# Antibody substitutions against a bacterial core-binding domain

The antibody Fv discussed here covers a patch of helices and adjoining loops on a bacterial core-binding (CB) domain-containing protein, where hydrophobic side chains lie among lysines, arginines and histidines.

Target: MESGNATIEPKPQKLLDRVRSAIRLRHYSPRTEEAYVGWIRRFVFFHHKRHPTEMGDAEVRQFLSDLAEKQSVSASTQNQALNALVFLYREVLQLPLGKMEPFVRAKRPKNLPLC

Starting Fv: VH: EVKLDETGGGLVQPGRPMKLSCVASGFQFEYQMFNWVRQSPEKGLEWVAQILMELLDYETYYSDSVKGRFTISRDDSKSSVYLQMNNLRAEDMGIYYCTSTVNGKPYWGQGTLVTVSA VL: DVVMTQTPLSLPVSLGDQASISCRSSQSLVHSNGNTYFHWYLQKPGQSPKLLIYKVSNRFSGVPDRFSGSGSGTDFTLKISRVEAEDLGVYFCSQHSYHPITFGGGTKLEIK

All structures and binding outcomes below are computed predictions, with no experiment behind them. Numbering runs sequentially along each chain. Antibody residues are marked heavy or light, and unmarked residues belong to the target. Each design is built from, and compared with, the best so far: the incumbent.

## 1. Heavy methionine 33 to isoleucine

Heavy Met33, in CDR-H1, rests against Lys49. The substitution is predicted to strengthen binding, and this design becomes the incumbent. Isoleucine only grazes Lys49, so the contacts do not explain the gain.

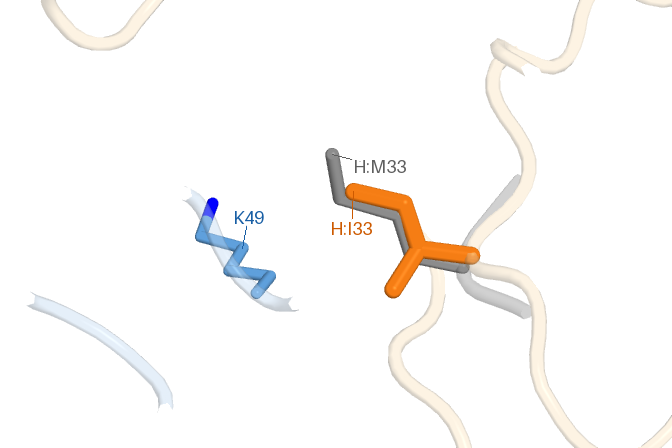
Heavy methionine 33 (gray) to isoleucine (orange), with target Lys49 in blue. Here and below, any dashes link polar atoms that lie close in one sampled model; the discussion ignores those that don't recur across predictions.

## 2. Heavy tyrosine 58 to proline

Heavy Tyr58, in CDR-H2, has no consistent contact with the target. The proline design comes out far behind in the prediction. No reliable binding position emerges, possibly because proline's constrained backbone distorts a loop that supplies much of the interface.

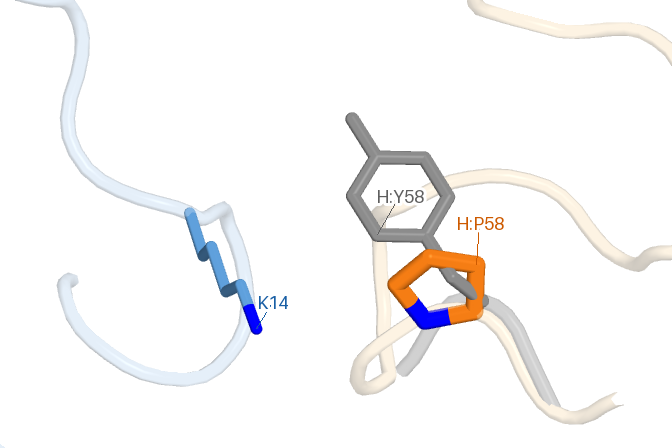
Heavy tyrosine 58 to proline, overlaid on the incumbent's pose, with Lys14.

## 3. Light tyrosine 37 to phenylalanine

Light Tyr37, in CDR-L1, lies against His48. Removing its hydroxyl gives a poorer predicted binder. Phenylalanine still meets His48, leaving the loss unexplained by the contacts.

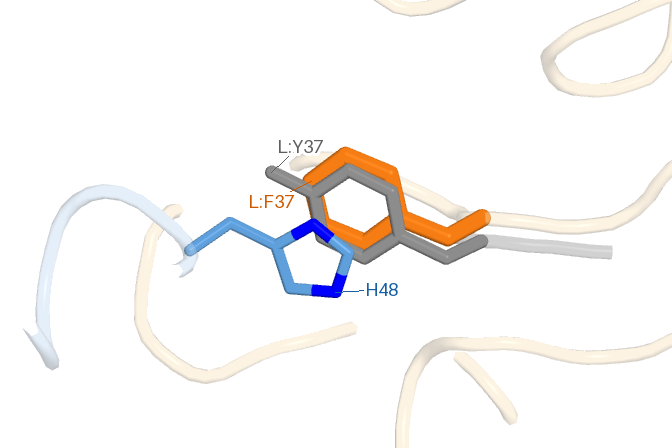
Light tyrosine 37 to phenylalanine, beside His48.

## 4. Light asparagine 33 to isoleucine

Light Asn33, in CDR-L1, sits against Phe46 and hydrogen-bonds to that residue's backbone, while its own backbone bonds to Gln62. Isoleucine is predicted to weaken binding greatly. It touches both residues, and light His31 now meets His48, but both hydrogen bonds disappear. Hydrophobic contact seems a poor replacement for them.

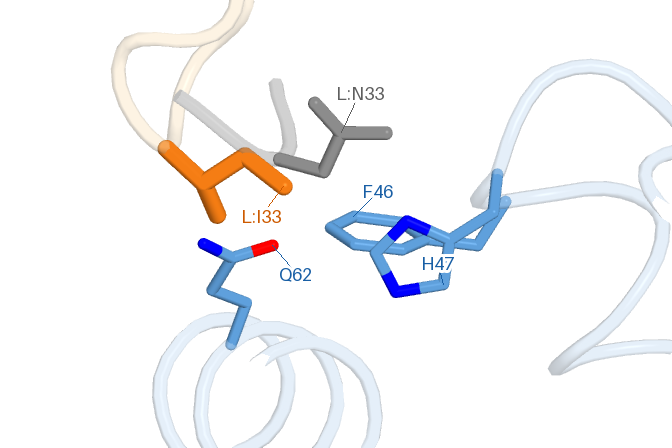
Light asparagine 33 to isoleucine, with the incumbent overlaid on the new pose, near Phe46, His47 and Gln62.

## 5. Light tyrosine 37 to serine

This substitution removes the ring lying against His48. The design falls far behind in the prediction. Serine hardly reaches His48, and the backbone hydrogen bonds from light Asn33 to Gln62 and light His96 to His48 vanish. New contacts, including a bond from light Ser32 to Asp66, do not compensate. The ring probably helps seat the surrounding loops.

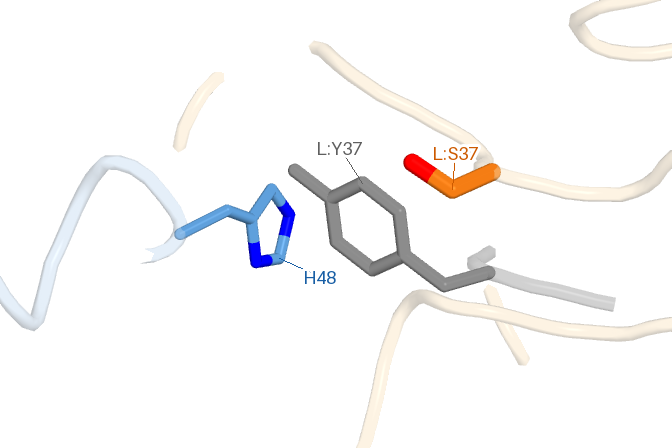
Light tyrosine 37 to serine, beside His48.

## 6. Heavy tyrosine 58 to histidine

A smaller ring replaces heavy Tyr58, which has no regular target partner. Predicted binding is about level, so the incumbent stays. Histidine finds no partner either, suggesting that design 2 suffers from adding proline more than from losing tyrosine.

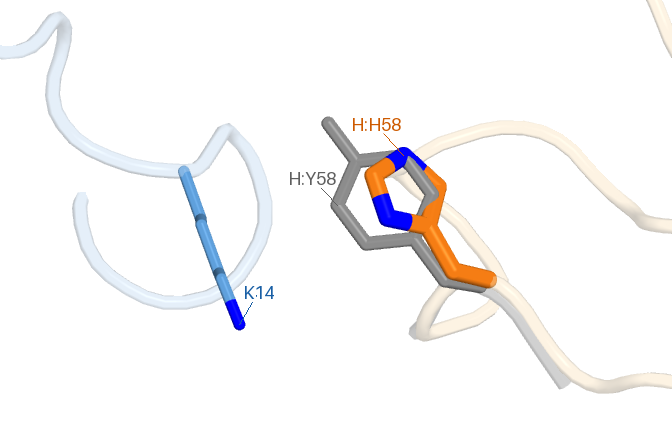
Heavy tyrosine 58 to histidine, with Lys14.

## 7. Light serine 32 to tyrosine and light tyrosine 37 to lysine

In CDR-L1, light Ser32 brushes Phe46, Asp66 and Lys70, while light Tyr37 meets His48. The pair makes a far poorer predicted binder, with no dependable placement on the target. Crowding by the new tyrosine or a positive charge near a basic surface could be responsible, but the effects cannot be separated.

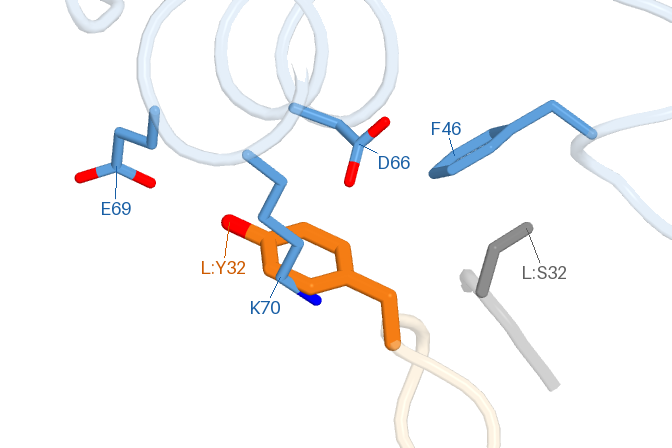
Light serine 32 to tyrosine, overlaid on the incumbent's pose, near Phe46, Asp66, Glu69 and Lys70.

## 8. Light asparagine 33 to leucine

Leucine is shaped roughly like light Asn33, the hydrogen-bonding partner of Phe46 and Gln62. Predicted binding weakens sharply. As with isoleucine, both residues are contacted but neither bond survives, which points to a need for the polar amide.

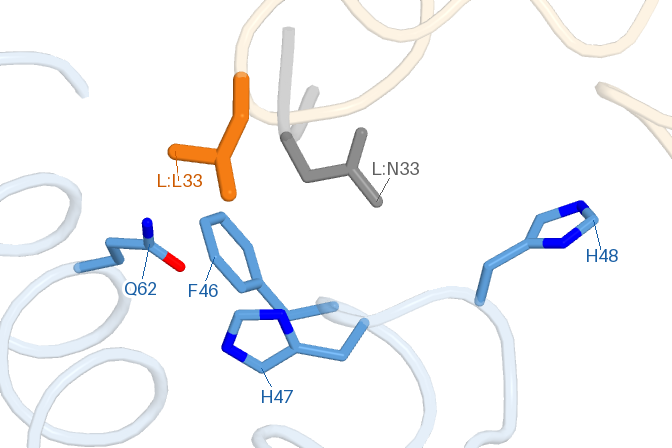
Light asparagine 33 to leucine, near Phe46, His47, His48 and Gln62.

## 9. Light serine 97 to histidine

Light Ser97, in CDR-L3, just skims His48. Histidine comes out behind in the prediction. Its contact is equally marginal, so the extra bulk adds no visible interaction, and the cause of the loss is unclear.

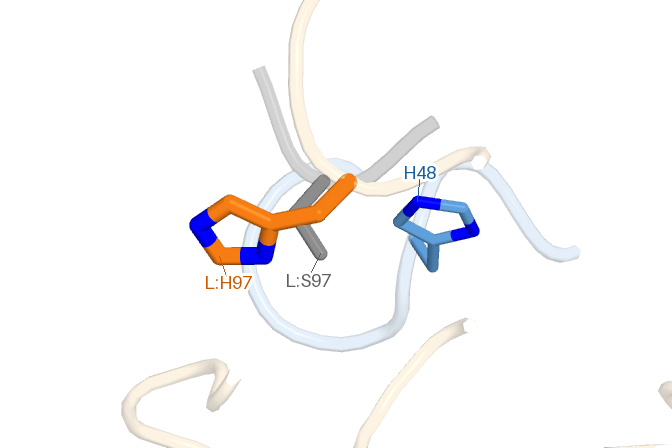
Light serine 97 to histidine, beside His48.

## 10. Light tyrosine 37 to glutamine

A flexible amide replaces the ring against His48. The result is a poorer predicted binder. Glutamine keeps that contact, and hydrogen bonds form from light Ser32 to Asp66 and light Asn33 to His48, but light His96 loses its backbone bond to His48. Tyrosine may hold this region in a more favorable arrangement.

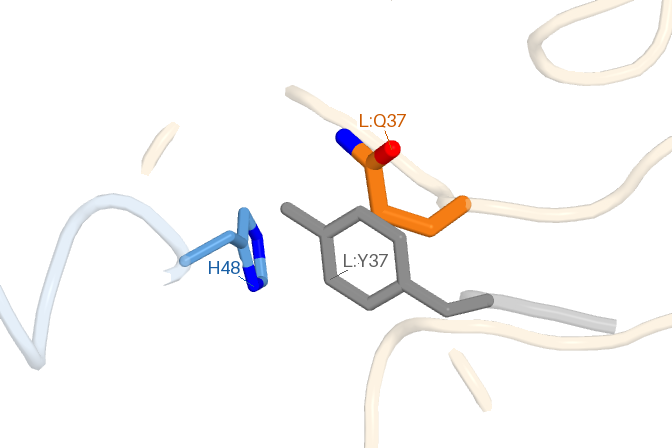
Light tyrosine 37 to glutamine, beside His48.

## 11. Heavy isoleucine 33 to valine and heavy leucine 55 to valine

Heavy Ile33 grazes Lys49, and heavy Leu55, in CDR-H2, contacts Leu15, Leu16 and Pro52. Together the substitutions come out ahead in the prediction, and both are kept.

Heavy Val33 settles against Lys49, while heavy Val55 meets Leu15, His51 and Pro52. Lys49 also gains contact with heavy Met53 but loses its hydrogen bond with heavy Gln50. Smaller side chains may let the loops fit more closely, though neither substitution can be credited alone.

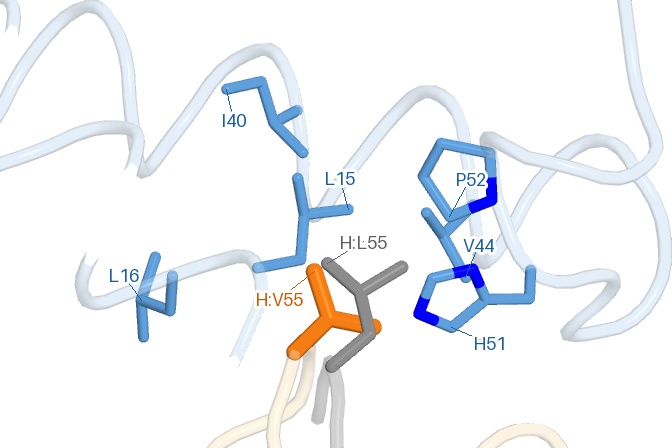
Heavy leucine 55 to valine, among Leu15, Leu16, Ile40, Val44, His51 and Pro52.

## 12. Heavy tyrosine 31 to phenylalanine

Heavy Tyr31, in CDR-H1, lies across His51, Thr53 and Glu54 and hydrogen-bonds to Thr53. The prediction is essentially unchanged, and design 11 remains the incumbent. Phenylalanine covers the same residues without the bond, so the hydroxyl appears dispensable.

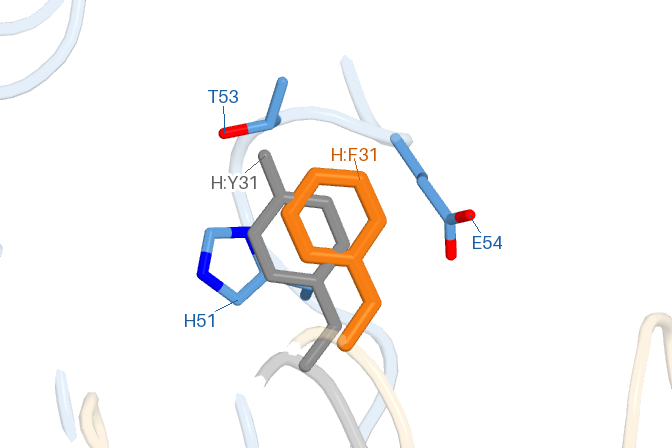
Heavy tyrosine 31 to phenylalanine, with His51, Thr53 and Glu54.

## 13. Light tyrosine 37 to phenylalanine

The ring against His48 loses its hydroxyl, this time alongside the heavy-chain valines. This is again predicted to weaken binding. The His48 contact persists and heavy Gln50 regains its bond to Lys49, so the contacts still do not reveal why tyrosine is preferred.

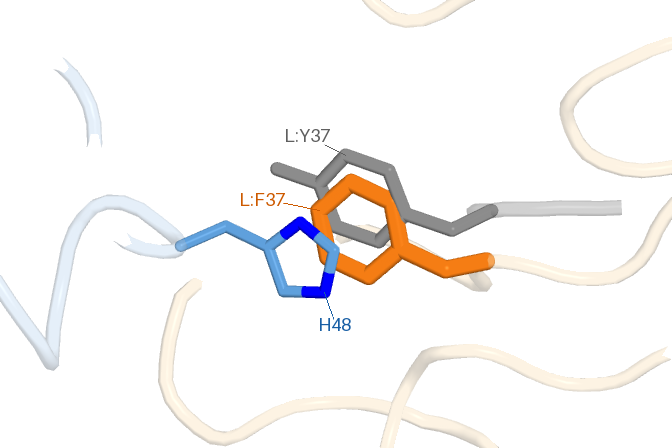
Light tyrosine 37 to phenylalanine, next to His48.

## 14. Heavy tyrosine 31 to histidine

A smaller, polar ring replaces the tyrosine spanning His51, Thr53 and Glu54. The design roughly ties in the prediction and is not kept. Histidine rests on His51 and Glu54 and hydrogen-bonds to Thr53 and Glu54, perhaps offsetting reduced packing with added polar contact.

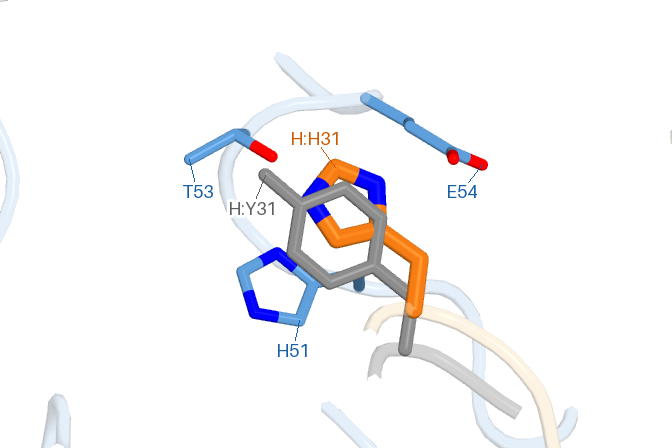
Heavy tyrosine 31 to histidine, with His51, Thr53 and Glu54.

## 15. Heavy glutamate 54 to tryptophan

Heavy Glu54, in CDR-H2, lies along Lys14 and hydrogen-bonds to the Leu16 backbone. Tryptophan makes a much poorer predicted binder. It spreads over Gln13, Lys14, Leu15 and Arg18 but loses the bond, and heavy Tyr31 no longer packs against Thr53. Broader coverage apparently cannot replace a carboxylate, which can accept backbone hydrogen bonds and complement nearby positive charge.

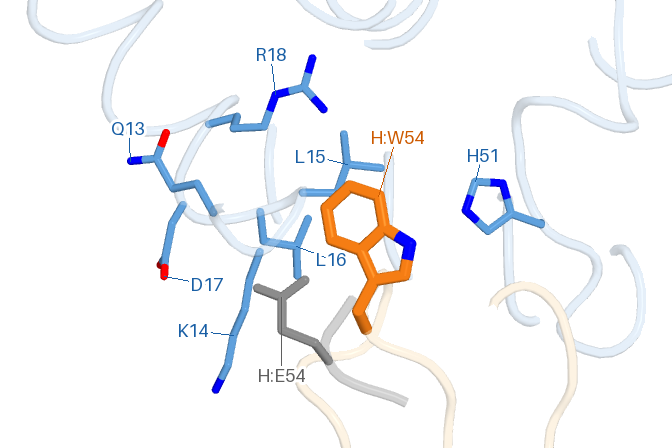
Heavy glutamate 54 to tryptophan, with Gln13 through Arg18 and His51.

## 16. Heavy methionine 53 to phenylalanine

Heavy Met53, in CDR-H2, contacts Lys49 and His51. Phenylalanine is predicted to strengthen binding, making this the incumbent. The ring keeps both contacts and reaches Val44, plausibly filling this hydrophobic spot better. Meanwhile, Arg41 trades its salt bridge with heavy Glu59 for a hydrogen bond to the heavy Val55 backbone.

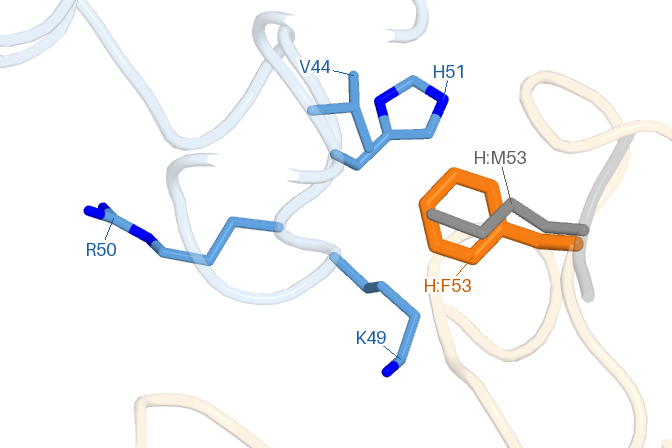
Heavy methionine 53 to phenylalanine, near Val44, Lys49, Arg50 and His51.

## 17. Heavy phenylalanine 53 to methionine and heavy glutamate 54 to valine

Heavy Phe53 touches Val44, Lys49 and His51. Heavy Glu54 now rests against Lys14 and Leu16 and bonds to the Leu15 and Leu16 backbones. The pair lands far behind in the prediction.

Methionine gives up Val44, valine retains only Lys14, and the bond between heavy Val55 and Arg41 goes too. Design 16 suggests that restoring methionine accounts for part of the loss, and the glutamate's missing hydrogen bonds probably add to it.

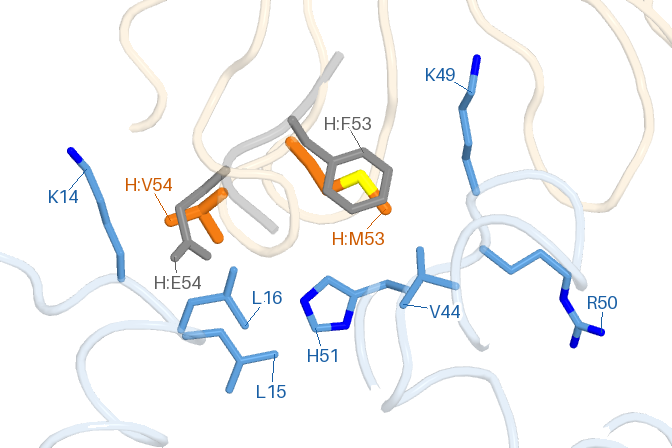
Heavy phenylalanine 53 to methionine and heavy glutamate 54 to valine, with Lys14 through Leu16, Val44 and Lys49 through His51.

## What this target wants from a binder

Design 16 is the best overall and a far better predicted binder than the start. Its net substitutions are heavy methionine 33 to valine, heavy methionine 53 to phenylalanine and heavy leucine 55 to valine.

Final Fv: VH: EVKLDETGGGLVQPGRPMKLSCVASGFQFEYQVFNWVRQSPEKGLEWVAQILFEVLDYETYYSDSVKGRFTISRDDSKSSVYLQMNNLRAEDMGIYYCTSTVNGKPYWGQGTLVTVSA VL: DVVMTQTPLSLPVSLGDQASISCRSSQSLVHSNGNTYFHWYLQKPGQSPKLLIYKVSNRFSGVPDRFSGSGSGTDFTLKISRVEAEDLGVYFCSQHSYHPITFGGGTKLEIK

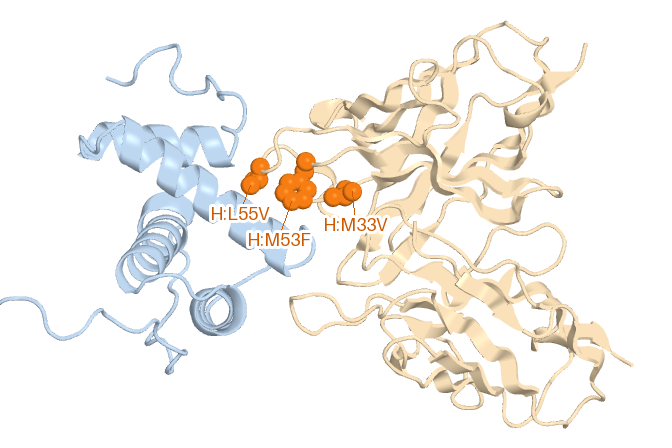
The final complex, with the target pale blue, the binder pale orange and side chains that differ from the start as orange spheres.

On the heavy chain, the predictions favor a well-fitted hydrophobic surface over Leu15, Val44, Lys49 and His51: phenylalanine at heavy 53 and the valine pair at heavy 33 and 55. Heavy Leu52 and heavy Leu56 add contact with Phe45 and Lys49, though neither is varied. Beside them, heavy 54 favors glutamate, which bonds to the Leu15 and Leu16 backbones. Heavy 31 accepts tyrosine, phenylalanine or histidine about equally.

On the light chain, the predictions favor asparagine at light 33 for its hydrogen bonds to Phe46 and Gln62, and tyrosine, hydroxyl included, at light 37 against His48, which also bonds to the light His96 backbone.

They argue against proline at heavy 58, histidine at light 97, and hydrophobic replacements for light Asn33 or heavy Glu54, both of which hydrogen-bond to the target's backbone.